# Variants of a nanobody designed against a Halobacteriovorax acyl-CoA thioesterase

The starting design is a nanobody (VHH) that sits across helices and strands of an acyl-CoA thioesterase from Halobacteriovorax, using all three CDR loops and part of its framework. All structures and binding effects are model predictions, and experiments could show otherwise. Numbering is sequential along each chain and follows no antibody scheme.

Target sequence: MTSQRAHTIEDFNIEEGIYEFQVQETHLDTFGHMNNATYLTIFEQARWDMITKNGWGMDRIMREKRGPVVLDINITFKSELRLRQNVKIRSKATSFVNSKVLTFEQEMFDDTGKVYTKFKMTAGLFDLKERKLMGHDPDWLKAVGLSLKA

Starting design: QVQLVETGGGLVQPGGSLRLSCTASGFPFSENFMNWVRQAPGKGLEWLSGIMGVSGTTYYADSVKGRFTISRDNAKNTLYLQMNSLQPDDTAVYFCAKVPPWPSPRSPSDFYFDYWGQGTQVTVSS

The predicted pose of the binder on its target:
């Protein structure tokens, strides 16, 4: 017997990142709508906050020449955001696509639990020196909220 | 067009203080993760500090923690770095920098900062 079992997402404790913002005038156009680029920017700030808090911030990216990349994105708009609304973003890894790529999901929601926007992406860790995707590094997985169960 | 302009550098004695400013234009400053980096003579870039746009959460390299304070004024599109207890090895050109979106694998860059200022020189000598 020569097979080994690769880790699945169920082998990990999953920690969710929380990022908060308030909708302000600069986020809205003259009709009171937030454009798609602004949604993407705010979701990205939530991801930067999470990986920075979890040990893969700009210091490590610059030192190790390895950092996050995005392969695809899907965004679903459910309800309008309103001026001065307090919004939370929850972020977590949700599955492994393969040995190098994982799925990552984010949602904008409020304190009542209502979901306003859903965001789904596939992502990986990129080696700038070798110019290729890397396998799942344990510290990178920890940065996106995954730690192996004891 | 994105522009970042650093000011406030100069000559200071060891133990002294300086406050750097970075004025930003051409992008939604208040929504972006902003950073200070420096380059000492003959050395590579060193990340010093970052601040989230909306949350205001701050991050520091160990080398400057407790001595440097990052802040921002989103109404003025201005990033600040208060530097206290300066020592000769803090001598460098200091840059403010904007991080890009997480890139695709087809966007080859050696750094994850997409825009930099011209820098401001800080010299610490007795």
């Amino acid at each position: 017997m020569t097979s080994q079992r690769a880790h699945t997402i169920e082998d990990f404790n999953i920690e969710e990142g929380i990022y908060e913002f308030q909708v302000q005038e600069t986020h809205l156009d003259t009709f009171g709508h937030m454009n798609n680029a602004t949604y993407l920017t705010i979701f990205e700030q939530a991801r930067w906050d999470m990986i920075t808090k979890n040990g893969w911030g700009m210091d490590r990216i610059m030192r190790e020449k390895r950092g996050p990349v995005v392969l695809d994105i899907n965004i679903t708009f459910k309800s309008e955001l309103r001026l001065r609304q307090n919004v939370k973003i929850r972020s977590k890894a949700t599955s492994f696509v393969n040995s190098k790529v994982l799925t990552f999901e984010q949602e904008m929601f409020d304190d009542t639990g209502k979901v306003y926007t859903k965001f789904k992406m596939t992502a990986g860790l990129f080696d700038l020196k070798e110019r290729k995707l890397m396998g799942h590094d344990p510290d990178w997985l920890k940065a996106v909220g995954l730690s192996l169960k004891a | 067009q994105v522009q970042l302009v650093e000011t406030g550098g100069g000559l200071v004695q060891p133990g002294g203080s300086l406050r750097l400013s970075c004025t930003a234009s051409g992008f939604p400053f208040s929504e972006n993760f902003m950073n200070w980096v420096r380059q000492a003579p003959g050395k590579g870039l060193e990340w010093l500090s970052g601040i989230m746009g909306v949350s205001g959460t701050t991050y520091y390299a160990d080398s400057v923690k407790g001595r440097f304070t990052i802040s921002r004024d989103n109404a003025k599109n201005t990033l600040y770095l208060q530097m206290n207890s300066l020592q000769p090895d803090d001598t460098a050109v200091y840059f403010c920098a904007k991080v890009p979106p997480w890139p695709s694998p087809r966007s080859p860059s050696d750094f994850y900062f997409d825009y930099w200022g011209q820098g401001t020189q800080v010299t610490v000598s007795s």

In CDR1, E31 rests against target H27 and T38, and F33 against target W48. In CDR2, M52, V54 and S55 cover a patch including target Y19 and F21, while Y59 hydrogen-bonds to target D49. In CDR3, W102 lies between a target helix (E44, R47, W48, I51) and target strand residues (P68, V70, M121), and P103 pairs its backbone with that of target V70. Binder Y112, F113 and framework W47 gather around target M58. This design is the first template, meaning the best design so far, from which each variant is made.

## E31Q, M52H and F113V

Together, E31Q, M52H and F113V leave the modelled interaction about the same. Binder Q31 gains a hydrogen bond to target H27, and binder H52 gains one to target D49. However, H52 lacks the methionine's packing against target Y19 and W48, and the small V113 only grazes target M58. The polar gains may offset the lost nonpolar contact. The template stays.

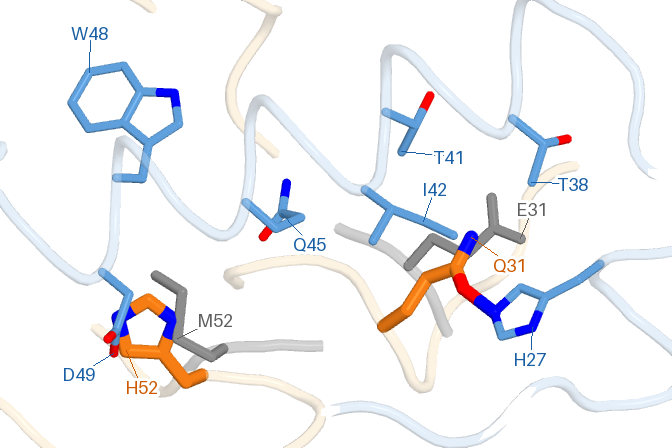
E31Q and M52H, with old side chains in gray, new ones in orange and target residues, including H27, W48 and D49, in blue. In every panel, a dashed line is a polar contact in that particular model; the text follows the consensus of the predictions, so the two can differ.

## S104L

S104L makes a far poorer predicted binder and is not kept. In the template, this CDR3 serine only brushes target V69 and V70. The variant cannot be placed reliably on the target, so its contacts offer no explanation. One possibility is that leucine is too large for this point in the loop.

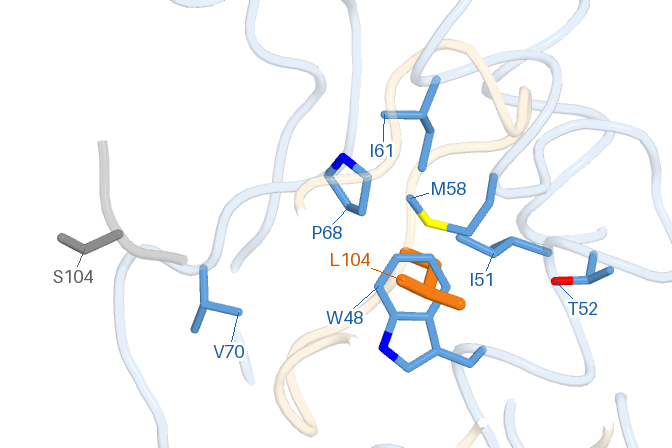
S104L, with the variant laid onto the template's pose, near target W48, I51, P68 and V70.

## N32H and S104L

The predicted effect of pairing N32H with S104L is strongly negative. Binder N32, in CDR1, has only marginal contact with target T41 and Q45, and again the variant's placement is uncertain. Histidine does not rescue the leucine, though its own effect is unknown. Neither change is kept.

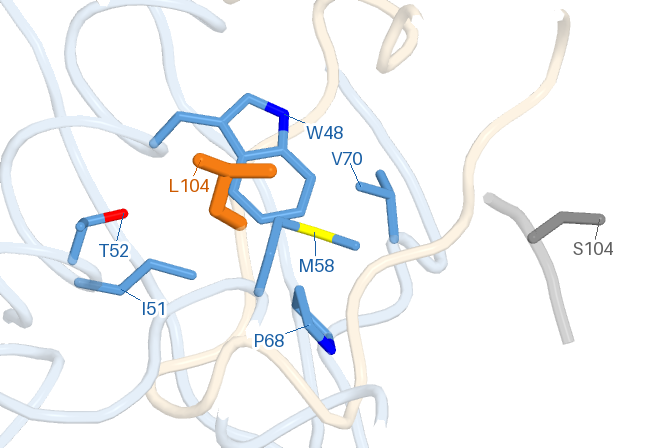
S104L in the double variant, laid onto the template's pose, with target W48, M58, P68 and V70.

## E31N

With E31N alone, the modelled interaction gets stronger. Glutamate lies against target H27 and T38 without a hydrogen bond, whereas the shorter, neutral asparagine forms one with target H27. An amide seems to suit this polar helical patch better than a carboxylate. Glutamine makes a similar bond in the first variant, where other changes may mask a benefit. This variant becomes the template.

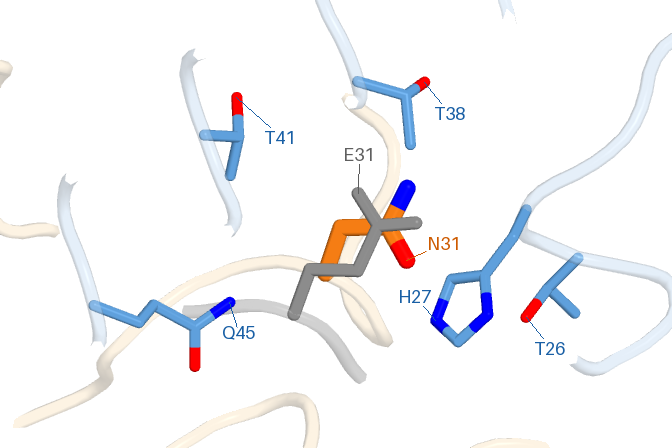
E31N beside target T26, H27, T38, T41 and Q45.

## S109N

The predicted effect of S109N is neutral. Serine and asparagine at this CDR3 position both sit at the edge of contact with target L128 and R131. Binder W102 picks up a contact with target W140, to no evident benefit, and the template is unchanged.

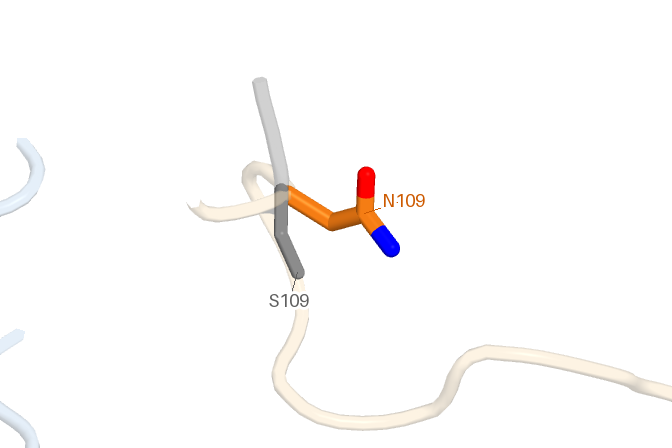
S109N, with no target residue near enough to be drawn.

## N31E, V54I and P103L

Combining N31E, V54I and P103L gives a poorer predicted binder. Restoring glutamate removes the hydrogen bond to target H27, reversing a favorable change. Binder I54 keeps target F21 but trades target Y19 for I42, and neighboring binder S55 loses its backbone bond to target Y19. Binder L103 still pairs with target V70, although losing proline may loosen the loop. The costs cannot be separated, and the template stays.

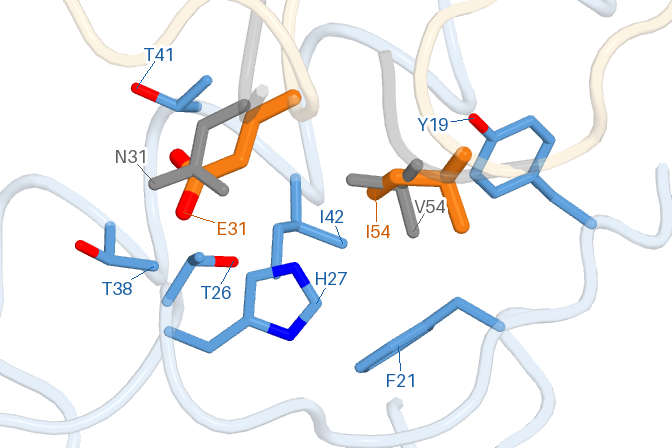
V54I and N31E with target Y19, F21, H27, T38 and I42.

## N31R, F33S and V99K

The modelled interaction gets weaker with N31R, F33S and V99K. Binder R31 bonds to the backbone of target T26 in place of target H27. In the template, binder F33 and V99 both lean on target W48, and neither the small serine nor the charged lysine keeps that contact. Binder Y112 also loses target W48 and M58. Uncovering this hydrophobic surface is a likely cost, and the changes are dropped.

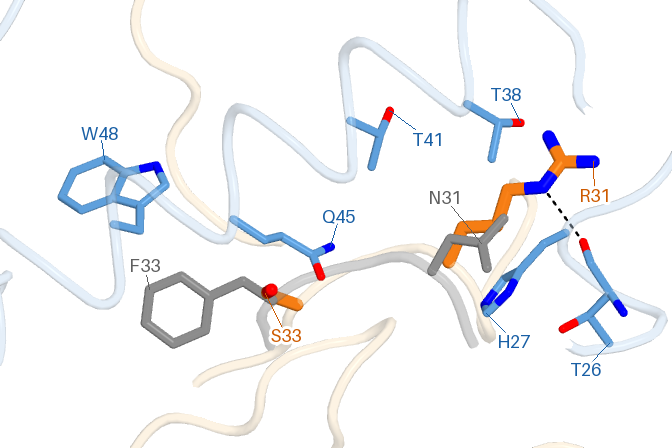
N31R and F33S near target T26, H27, Q45 and W48.

## S104T and S109W

S104T with S109W has a positive predicted effect. Where S109 hardly reaches the target, the large indole of W109 contacts target W48, M58, I61, G67, P68 and L128, and hydrogen-bonds to the backbone of target P68. Binder Y112 gains contacts with target M62 and K65. Binder T104, smaller and more polar than leucine, remains as peripheral as serine. The contacts suggest that tryptophan contributes more, but neither change is tested alone. Both enter the template.

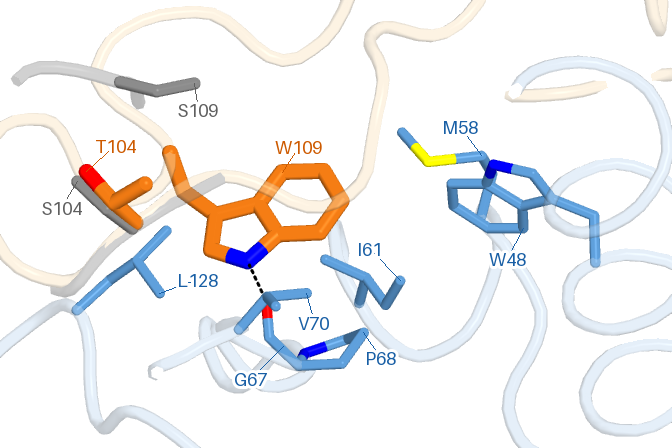
S109W and S104T with target W48, M58, I61, P68, V70 and L128.

## V54F, P103L and P108D

The variant carrying V54F, P103L and P108D is a poorer predicted binder. Binder F54 reaches further than valine, adding target H27, T41, I42 and Q45. In CDR3, however, L103 loses the backbone pairing with target V70, and D108 gives up proline's contact with target F126, an aromatic surface ill suited to a charge. Removing two stiffening prolines may outweigh the added CDR2 packing. The template is retained.

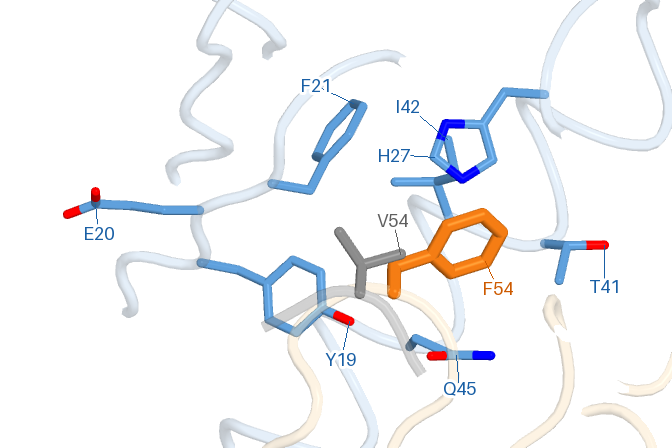
V54F among target Y19, F21, H27, T41, I42 and Q45.

## N31I and W102Y

For N31I with W102Y, the predicted effect is negative. Binder I31 touches target T38, but its side chain cannot hydrogen-bond to target H27. Binder Y102 contacts only target L40, losing tryptophan's whole seat between helix and strands and its backbone bond to target E44. That site may need the larger indole, although the change at 31 could share the cost. Neither is carried forward.

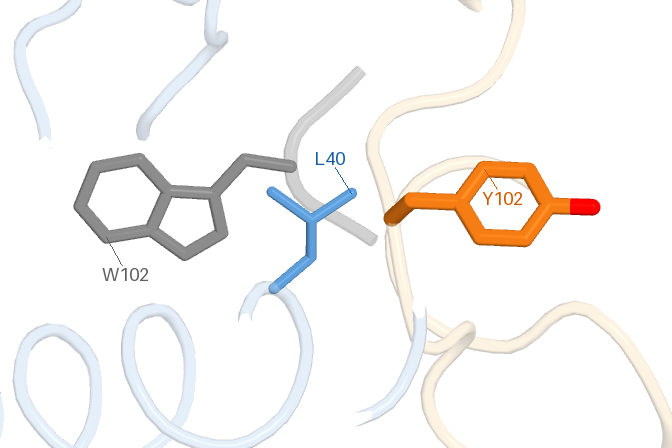
W102Y beside target L40, with the old binder laid onto the new pose.

## N31S, Y59H and W109F

N31S, Y59H and W109F together weaken the modelled interaction. Each smaller side chain loses a hydrogen bond: S31 to target H27, H59 to target D49, and F109 to the backbone of target P68. Phenylalanine, which has no ring NH to donate, lies against only target F126 and L128. Any of these losses could matter, and the template stands.

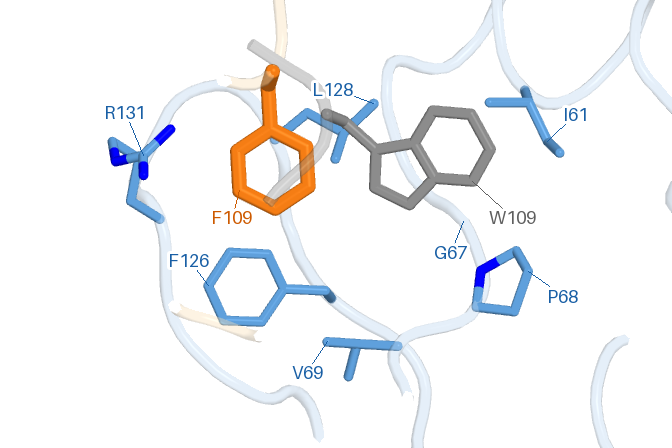
W109F with target I61, G67, P68, F126 and L128.

## N31E, P103M and W109S

A much poorer predicted binder results from N31E, P103M and W109S. Binder E31 again lacks the bond to target H27, and binder S109 holds none of the tryptophan's contacts. The salt bridge from binder D110 to target R131 also goes. Binder M103 adds a backbone bond to target P68 and packing against target V69, F126 and L128, apparently too little to compensate. The variant is set aside.

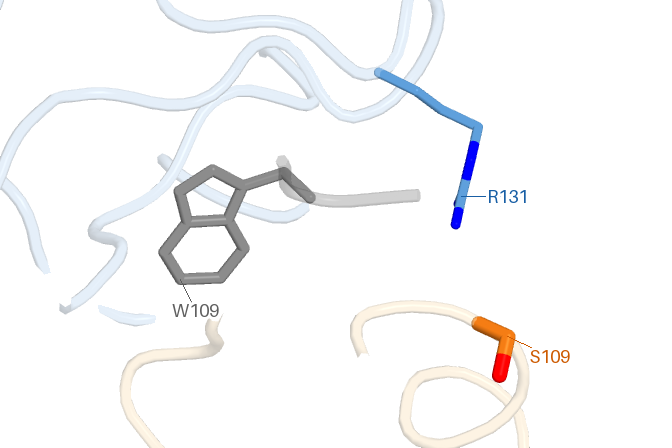
W109S near target R131, with the old binder laid onto the new pose.

## M52R

M52R alone makes the modelled interaction much weaker. Methionine spreads across target Y19, Q45, W48 and D49, whereas arginine keeps only target D49, forming a salt bridge. Binder F33, S55 and W102 also lose packing against target W48, Y19 and E44, respectively. The ion pair appears not to repay this disruption. Histidine also sheds contacts here but is tolerated in the first variant, so arginine's length or charge may be the added problem. Methionine stays.

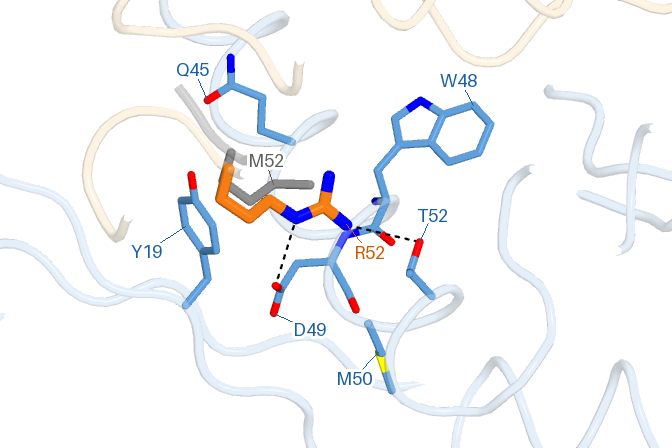
M52R with target Y19, Q45, W48 and D49.

## V54F, P100G and F113W

V54F, P100G and F113W yield a better predicted binder. Binder F54 exchanges valine's contacts with target Y19 and F21 for a broader helical patch of target H27, T38, T41, I42 and Q45. Its backbone and that of binder G53 both bond to target Q45. Binder W113 covers target M58 and M62 as phenylalanine does, and binder G100, like proline, makes little contact.

Binder W109 loses target W48 and M58, while binder Y112 gains target W48, so the broad contacts of W109 seem dispensable here. F54 is a plausible contributor, but it also appears in a poorer predicted binder and is never isolated. All three changes enter the template.

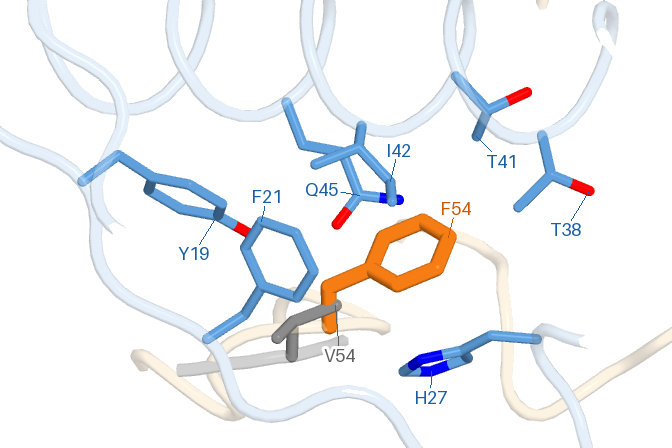
V54F alongside target Y19, F21, H27, T38, T41, I42 and Q45.

## Y112D and W113V

Y112D and W113V have a negative predicted effect. Binder Y112 lies against target W48, M58, I61 and L128 and bonds to the backbones of target G67 and P68, while binder W113 covers target M58 and M62. Neither aspartate nor valine holds a stable contact. Binder V37 and V99 pick up those target methionines but seem unable to replace the aromatic rings. The template is kept.

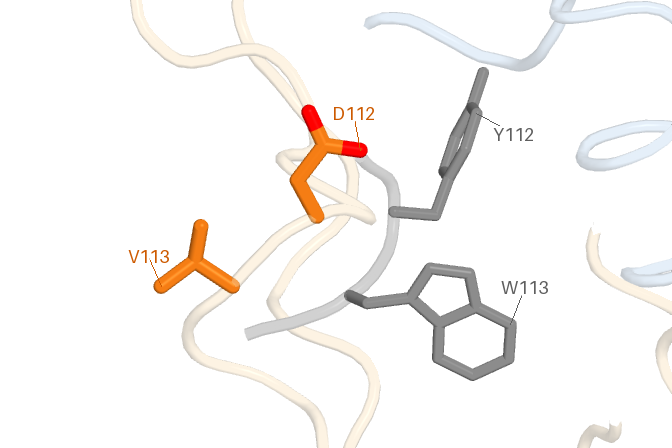
Y112D and W113V, with the old binder laid onto the new pose and no target residue close enough to be drawn.

## P101N and Y112E

With P101N and Y112E, the modelled interaction gets far weaker. Binder N101 sits more closely against target E44 than proline does, and binder E112 forms a salt bridge with target K65. All of tyrosine's packing and hydrogen bonds are lost, however. A carboxylate probably fits this largely nonpolar site poorly, and removing proline may add to the cost. Neither change is adopted.

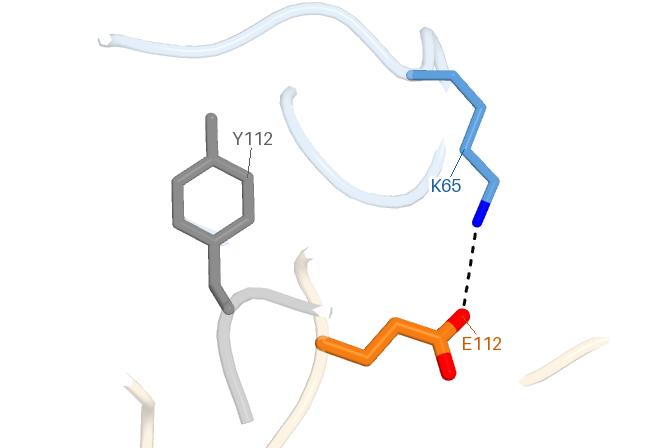
Y112E beside target K65, with the old binder laid onto the new pose.

## The design with E31N, V54F, P100G, S104T, S109W and F113W

The best design in the series carries these six changes. It is a far better predicted binder than the start, and its interface is modelled with confidence.

Final design: QVQLVETGGGLVQPGGSLRLSCTASGFPFSNNFMNWVRQAPGKGLEWLSGIMGFSGTTYYADSVKGRFTISRDNAKNTLYLQMNSLQPDDTAVYFCAKVGPWPTPRSPWDFYWDYWGQGTQVTVSS

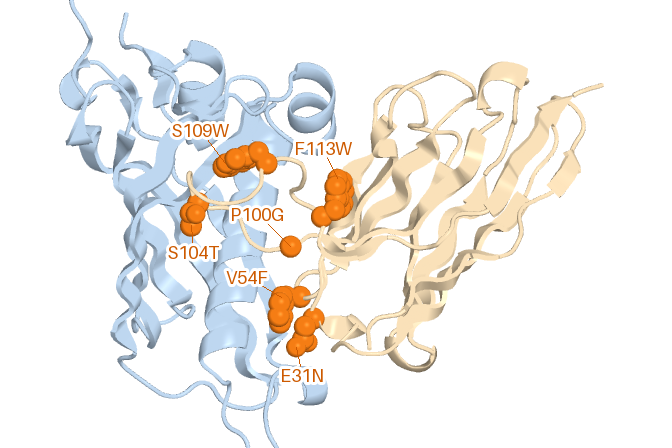
The whole final complex, with the target in pale blue, the binder in pale orange and side chains that differ from the start as orange spheres.

## What the predictions favor for this target

The predictions favor large aromatics in CDR3: W102 between the target's helix and strands, Y112 against target M58 and the backbone at target G67 and P68, and a ring at 113 over target M58 and M62. Tryptophan at binder 109 is favored together with T104, although it ultimately contacts only target L128.

In the other loops, the predictions favor a short neutral amide at binder 31, near target T26 and H27, which is the only gain shown by a single change. They also favor nonpolar cover of target W48 by binder F33 and M52, assisted by V99 from CDR3. Binder F54 on the helical patch and binder Y59 bonded to target D49 have support only from combined changes.

The clearest things to avoid are leucine at binder 104 and arginine at binder 52. Combined variants also argue against acids at binder 112 and against replacing binder P103, which pairs with the strand at target V70. In these models, a new salt bridge does not make up for lost hydrophobic packing.